# Shaping a nanobody against holo-[acyl-carrier-protein] synthase

Target, an alphaproteobacterial holo-[acyl-carrier-protein] synthase: MIIGIGHDICDQRRISRLFDRFGQRFVGRVYTADEQAELASRSNKAAYLAGRFAVKEAVYKALASADQTGMQWQHAQTLSTASGAPALTLSGACLAGLKNVCPTGFSPHLHLSISDEPPYSSAFVVFSALASEQVRQLPPT

Starting binder, a 113-residue nanobody: DVQLVESGGGLVQPGGSLRLSCAASESIVGKYEMAWYRQGPGEQRELVAVILSFNLELYADSVKGRFTISRDNAKNMVYLLMSNLRPEDTAVYYCNRDYEGPWGQGTQVTVSS

A model of the two together, with the target as the first chain:
Amino acid sequence: MIIGIGHDICDQRRISRLFDRFGQRFVGRVYTADEQAELASRSNKAAYLAGRFAVKEAVYKALASADQTGMQWQHAQTLSTASGAPALTLSGACLAGLKNVCPTGFSPHLHLSISDEPPYSSAFVVFSALASEQVRQLPPT
Amino acid sequence: DVQLVESGGGLVQPGGSLRLSCAASESIVGKYEMAWYRQGPGEQRELVAVILSFNLELYADSVKGRFTISRDNAKNMVYLLMSNLRPEDTAVYYCNRDYEGPWGQGTQVTVSS
């Protein structure tokens, strides 16, 4: 079952202006160390930053039914896998929130898609809950 | 479109304090990044402070430690608390969501003895 959905569209030009004006003060507070290491190897920094920014916003929206106290930008990390596909991991209050909205007897699963169409990046985040192998919490028919 | 109305400017002596206010015509303050900009005489408009949607504040080096950006989502207001003001802080101050969006009239801050 779906337990959260979040979507965000991010203007790459606005992210570029934050990066140009604040540099490491922006990047160091919003992006994880591993995301920053990935950024260093990217030729299109604005698209990279905007895409991950959109994911972080989408995660926050997807957890609207949770206690969002203490959620931080760096609690939602997106890194590229070996195939180049983005992979989302949560930490801190974002992870705690996801576990809080996940029903007892279920495991949460994270799904992510990022699209870029200059000057915009967009992110879709879906959180689903799957029963641990046995329990069928399907509604009665 | 959203209208942003700046207020709270005035004439103040060096070392003084002012609190600028920005009223939005729609409920946008909690949804978007909000920023304060300023434009001094003969200068380009510069970004002074920004508050991100998760209440993360960033400041230009020239104002860090002296200015504080904040927001009140329920009142749809953004604020800039300016302390220890200097003559170089003299400018028209603008509140905006987008750097290239429509600009309001701004509020004049003059720091002079």

The target site is mostly helical. It presents aromatic residues (Phe22, Phe26, Phe53, Tyr60, Trp73), arginines (Arg14, Arg17, Arg21, Arg25, Arg29) and the acidic Asp11 and Glu57.

Numbering is sequential along each chain and follows no antibody scheme. Mutated residues belong to the binder, and the residues they touch belong to the target. Each candidate is built from and compared with the template, the best design so far. All structures and binding effects here are computed predictions, not laboratory measurements.

## Candidate 1

The mutations are glutamine in place of Glu33, tyrosine in place of Phe54 and phenylalanine in place of Leu58. In CDR1, Glu33 pairs with Arg14, touches Phe53 and lies near target Glu57. In CDR2, Phe54 meets Tyr60, Gln72 and Trp73, while Leu58 meets Phe22, Arg25 and Phe26.

The thing to know about these mutations is that they greatly strengthen the predicted interaction, making this the template. Gln33 hydrogen-bonds to Arg14, Tyr54 keeps Tyr60 and Trp73, and Phe58 additionally reaches Arg29. Binder Asn55 gains a hydrogen bond to Trp73, and binder Asp98 a salt bridge to Arg17. Reduced repulsion and fuller aromatic packing may both contribute.

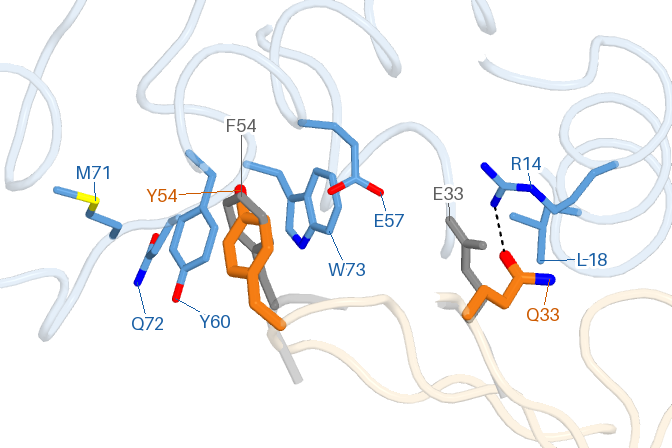
Tyrosine in place of Phe54 and glutamine in place of Glu33 (old side chains gray, new orange), with target Arg14, Tyr60 and Trp73 (blue). Dashes in these pictures mark polar contacts in a single prediction; the text follows the consensus of the predictions, so the two can differ.

## Candidate 2

Tyrosine goes in place of Phe58, which rests against Phe22 and Phe26, and isoleucine in place of Tyr59, which makes a backbone hydrogen bond to Arg25.

As a result, much predicted affinity is lost, and the template stays. No reliable bound structure emerges, so a poor fit for the hydroxyl at position 58 is only conjecture.

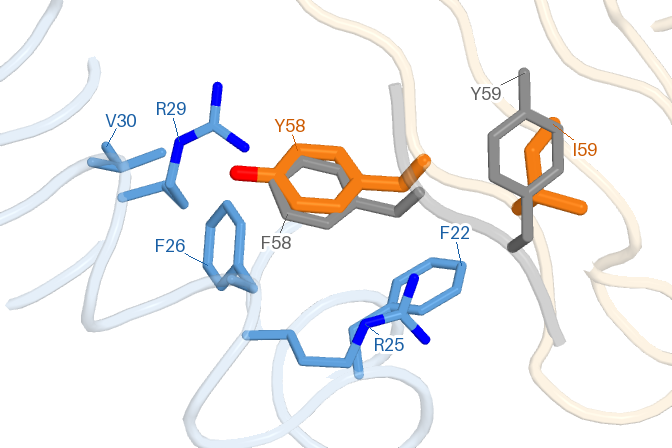
Tyrosine in place of Phe58 and isoleucine in place of Tyr59, with target Phe22, Arg25 and Phe26.

## Candidate 3

Proline goes in place of Gln33, the partner of Arg14, and leucine in place of both Tyr54 and Phe58, which lie against target aromatics.

If these mutations are applied, predicted binding falls sharply, and the template stays. Pro33 only grazes Arg14, Leu58 loses Arg25 and Arg29, and binder Asn55 and Asp98 lose polar contacts, although Leu54 still packs. The cost is probably shared.

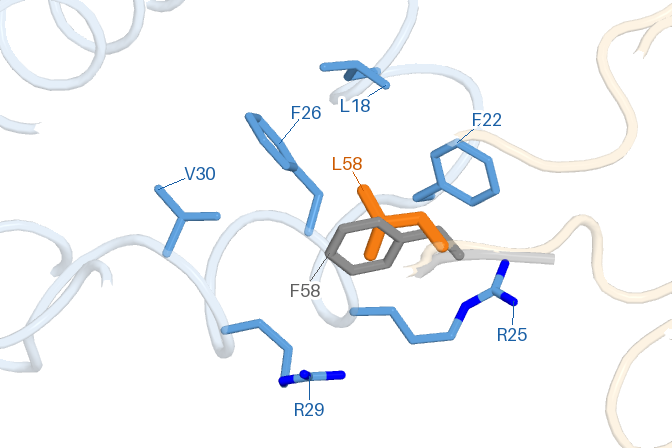
Leucine in place of Phe58, with target Phe22, Arg25, Phe26 and Arg29.

## Candidate 4

Threonine goes in place of Ser53, which hydrogen-bonds to target Glu57, and tryptophan in place of Tyr54, which touches Tyr60 and Trp73.

Given this pair, the model expects improved binding, and the candidate becomes the template. Thr53 keeps the hydrogen bond and adds packing, while Trp54 also reaches Met71 and Gln72. The larger side chains plausibly cover this surface better.

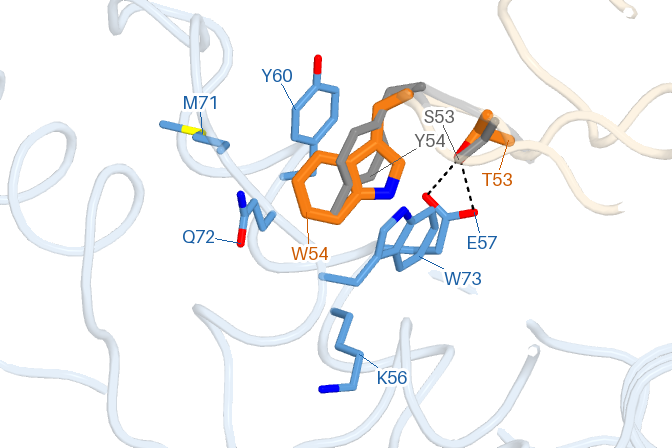
Tryptophan in place of Tyr54 and threonine in place of Ser53, with target Glu57, Tyr60 and Trp73.

## Candidate 5

The mutations are phenylalanine in place of Ile28, arginine in place of Thr53 and tyrosine in place of Trp54. Ile28 has no lasting target contact, Thr53 bonds to target Glu57, and Trp54 spans Tyr60, Met71, Gln72 and Trp73.

The point to note is that the predicted interaction hardly changes, so the template stays. Phe28 finds no partner, and Tyr54 covers the same residues. Arg53 adds a salt bridge to target Glu57 and a backbone hydrogen bond to Trp73, perhaps offset by contacts lost at binder Leu52 and Asn55.

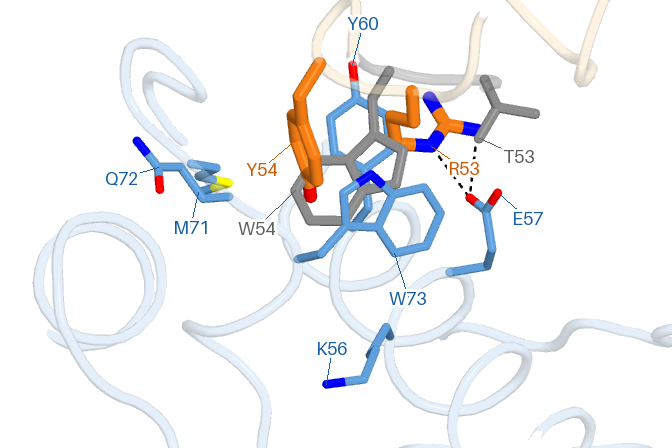
Tyrosine in place of Trp54 and arginine in place of Thr53, with target Glu57, Tyr60 and Trp73.

## Candidate 6

Arginine goes in place of Thr53, beside target Glu57, and glutamate in place of CDR3's Tyr99, which brushes Arg17.

As a result, predicted affinity is neither clearly gained nor lost, and the template stays. Both new residues form salt bridges with those neighbors, but binder Gln33 loses Leu18 and binder Leu47 its bond to Arg21. The cost of taking charges out of water may cancel their attraction.

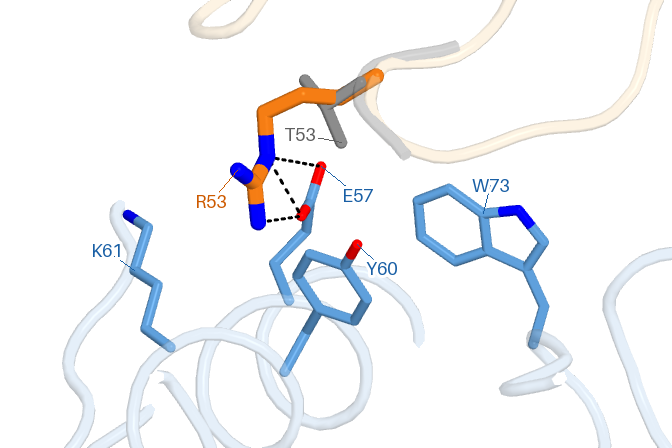
Arginine in place of Thr53, with target Glu57 and Tyr60.

## Candidate 7

Valine goes in place of Gln33, histidine in place of Trp54 and tyrosine in place of Phe58. The old residues engage the surfaces around Arg14, Trp73 and Phe22, respectively.

If these changes are made, predicted binding drops steeply, and the template stays. The binder cannot be placed with confidence, so contacts offer no explanation. Tyr58, shared with candidate 2, is a suspect.

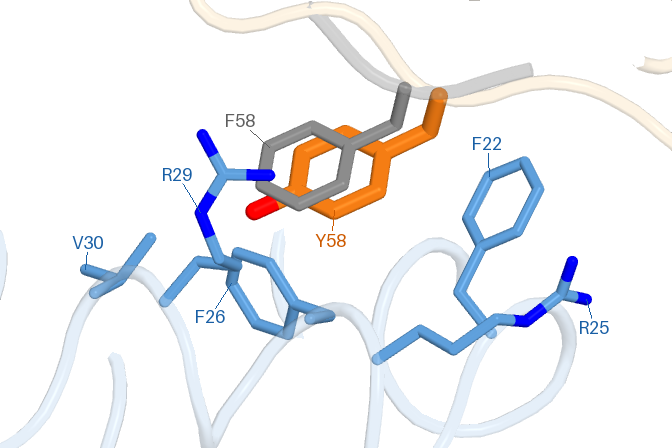
Tyrosine in place of Phe58, with target Phe22 and Phe26.

## Candidate 8

Isoleucine goes in place of Leu56, which touches Arg29 and Trp73, and serine in place of CDR3's Asp98, which touches Arg14 and pairs with Arg17.

Given these mutations, the model expects diminished binding, and the template stays. Ile56 keeps its partners, but Ser98 lacks the salt bridge. The missing charge is a likely cause, though contacts also shift at binder Gln33, Trp54 and Asn55.

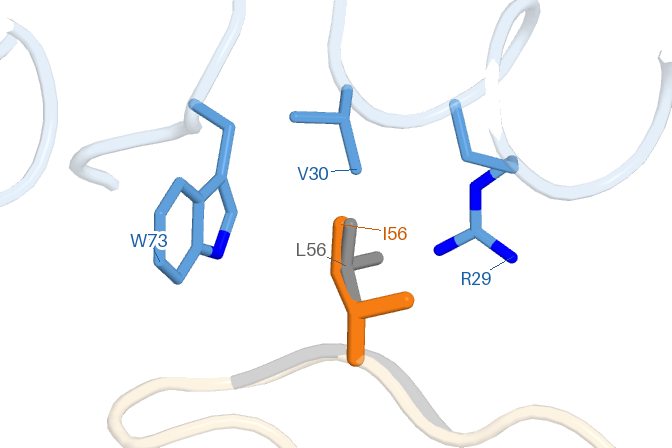
Isoleucine in place of Leu56, with target Arg29 and Trp73.

## Candidate 9

Isoleucine goes in place of Val29, arginine in place of Thr53 and tyrosine in place of Trp54. Val29 has no steady partner, while the others face target Glu57 and the Trp73 region.

The thing to know about this set is that it leaves the predicted interaction much the same, so the template stays. Ile29 remains unengaged, and the other contacts repeat candidate 5, suggesting that neither CDR1 mutation matters much.

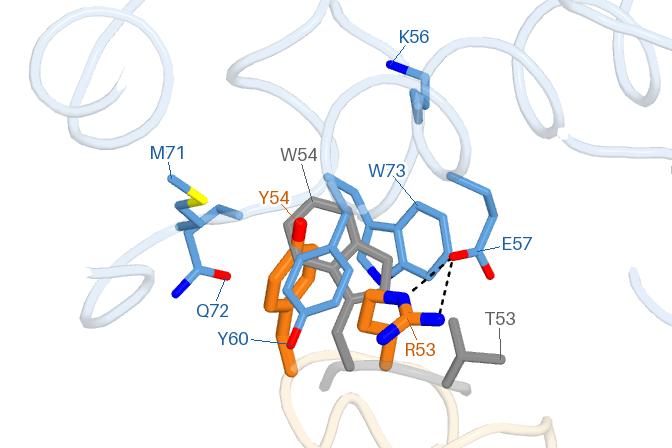
Tyrosine in place of Trp54 and arginine in place of Thr53, with target Glu57, Met71 and Trp73.

## Candidate 10

Alanine goes in place of Thr53, which bonds to target Glu57, and tryptophan in place of Phe58, which contacts Phe22, Arg25, Phe26 and Arg29.

As a result, a great deal of predicted affinity is lost, and the template stays. No dependable complex is modelled. Tryptophan may be too bulky here, and alanine lacks threonine's hydroxyl, but the effects cannot be separated.

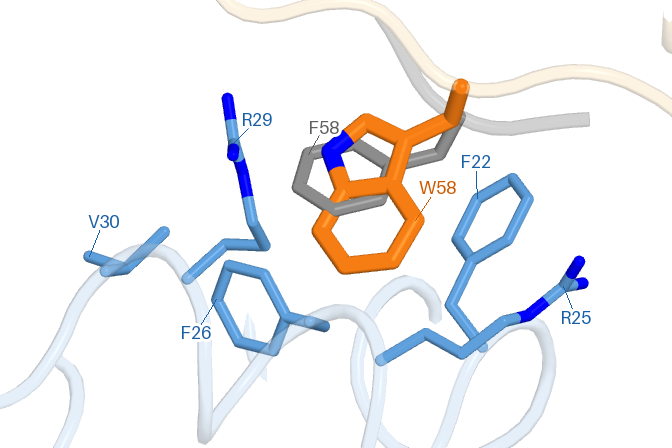
Tryptophan in place of Phe58, with target Phe22, Phe26 and Arg29.

## Candidate 11

The mutations are arginine in place of Leu52, isoleucine in place of Thr53 and phenylalanine in place of Tyr59. Leu52 lies against Phe53 and Trp73, Thr53 bonds to target Glu57, and Tyr59 to Arg25.

If all three are applied, predicted binding goes far down, and the template stays. The bound arrangement is uncertain, but putting a charge on leucine's hydrophobic seat is plausibly costly.

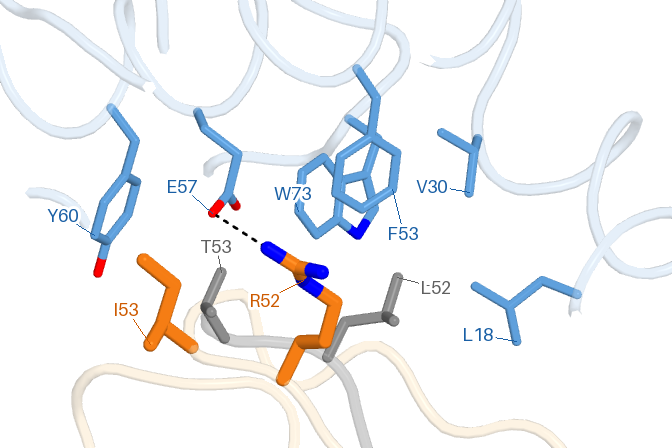
Arginine in place of Leu52 and isoleucine in place of Thr53, with target Phe53, Glu57 and Trp73.

## Candidate 12

Isoleucine goes in place of binder Glu57, phenylalanine in place of Tyr59 and glutamine in place of Asp98. The first two old residues make backbone hydrogen bonds to Arg29 and Arg25, respectively, and Asp98 pairs with Arg17.

Given this set, the model expects greatly diminished binding, and the template stays. Phe59 keeps its bond, but Ile57 only skims Arg29 and Gln98 disengages. As in candidate 8, losing the charge at position 98 may contribute.

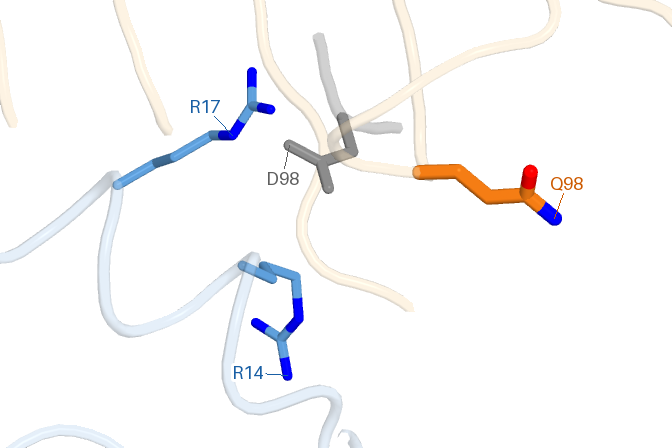
Glutamine in place of Asp98, with target Arg14 and Arg17.

## Candidate 13

Proline goes in place of Gln33, which touches Arg14 and Leu18, and leucine in place of both Trp54 and Phe58, the rings beside Trp73 and Phe22.

The point to note is that the predicted interaction weakens greatly, so the template stays. Pro33 loses the hydrogen bond to Arg14, both leucines retain only aromatic neighbors, and binder Asn55 loses its bonds to Met71 and Trp73. Smaller side chains apparently leave the edges of these patches uncovered.

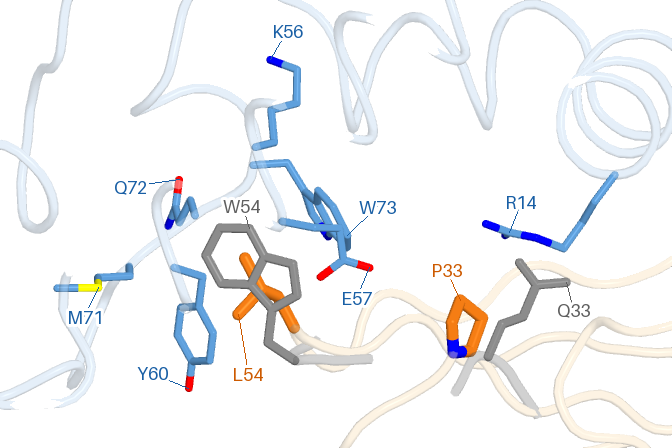
Leucine in place of Trp54 and proline in place of Gln33, with target Arg14, Tyr60 and Trp73.

## Candidate 14

Arginine goes in place of Thr53, tyrosine in place of Trp54 and alanine in place of binder Glu57. Thr53 and Trp54 face target Glu57 and the Trp73 region, while binder Glu57 makes a backbone hydrogen bond to Arg29.

As a result, predicted affinity is gained, and this becomes the template. Arg53 pairs with target Glu57 and lies along Tyr60 and Trp73, Tyr54 keeps tryptophan's partners, and Ala57 makes no lasting contact. Because Arg53 with Tyr54 is about neutral in candidates 5 and 9, alanine probably tips the balance, though the contacts do not explain how.

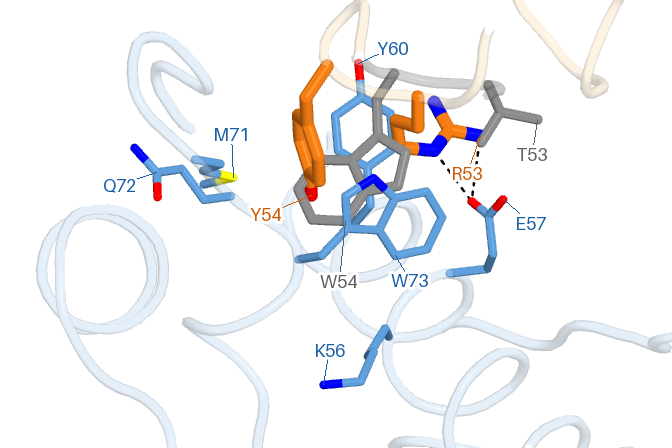
Tyrosine in place of Trp54 and arginine in place of Thr53, with target Glu57, Tyr60 and Trp73.

## Candidate 15

Valine goes in place of Leu52, now against Phe26 and Trp73, and tryptophan in place of Tyr54, which spans Tyr60, Met71, Gln72 and Trp73.

If this pair is applied, predicted binding falls sharply, and the template stays. Trp54 holds the same partners, but Val52 loses Phe26. Valine's shorter reach is the likelier cause, although tryptophan might fit less well beside Arg53 than beside threonine.

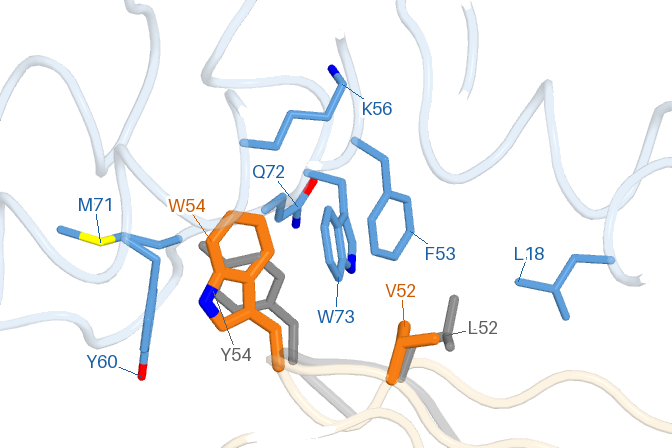
Tryptophan in place of Tyr54 and valine in place of Leu52, with target Phe53, Tyr60 and Trp73.

## Candidate 16

Proline goes in place of Arg53, which pairs with target Glu57, and leucine in place of Tyr54, whose contacts include Met71.

Given these mutations, the model expects diminished binding, and the template stays. Pro53 retains only Trp73, and Leu54 misses Met71. Both losses may matter, even though binder Leu52 regains Phe53.

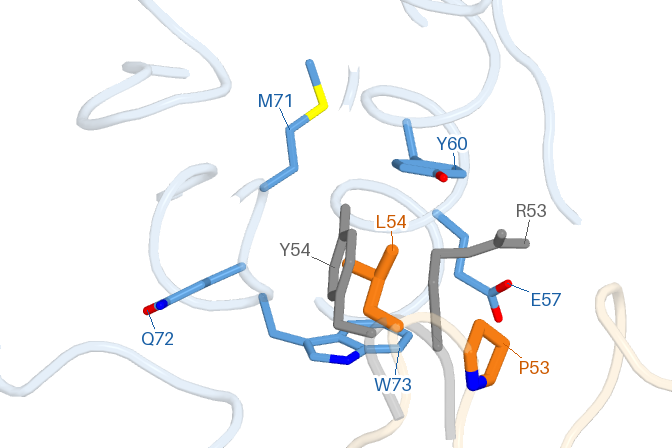
Leucine in place of Tyr54 and proline in place of Arg53, with target Glu57, Met71 and Trp73.

## What the target wants

Candidate 14 is the best design overall, with a confidently modelled interface and far better predicted binding than the start. It carries Gln33, Arg53, Tyr54, Ala57 and Phe58.

Final sequence: DVQLVESGGGLVQPGGSLRLSCAASESIVGKYQMAWYRQGPGEQRELVAVILRYNLAFYADSVKGRFTISRDNAKNMVYLLMSNLRPEDTAVYYCNRDYEGPWGQGTQVTVSS

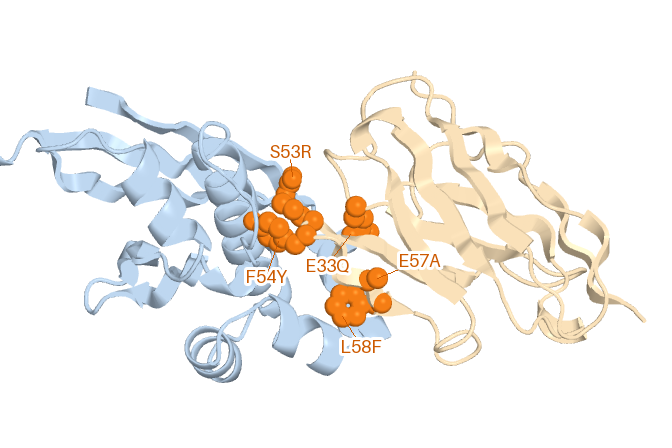
The final complex, with the target pale blue, the binder pale orange and side chains that differ from the start as orange spheres.

The predictions favor an interface carried by CDR2: leucine at 52 against Phe26 and Trp73, tyrosine or tryptophan at 54 against Tyr60 and Trp73, and phenylalanine at 58 against Phe22 and Phe26. Position 53 suits threonine or arginine as a partner for target Glu57, and binder position 57 appears to prefer alanine. Outside CDR2, they favor neutral Gln33 facing Arg14 and acidic Asp98 facing Arg17.

They disfavor designs with valine or arginine at 52, leucine at 54, a substitute for Phe58, proline or valine at 33, or no charge at 98. Extra salt bridges alone bring no clear predicted gain. Because every candidate combines mutations, each single-position preference remains an inference.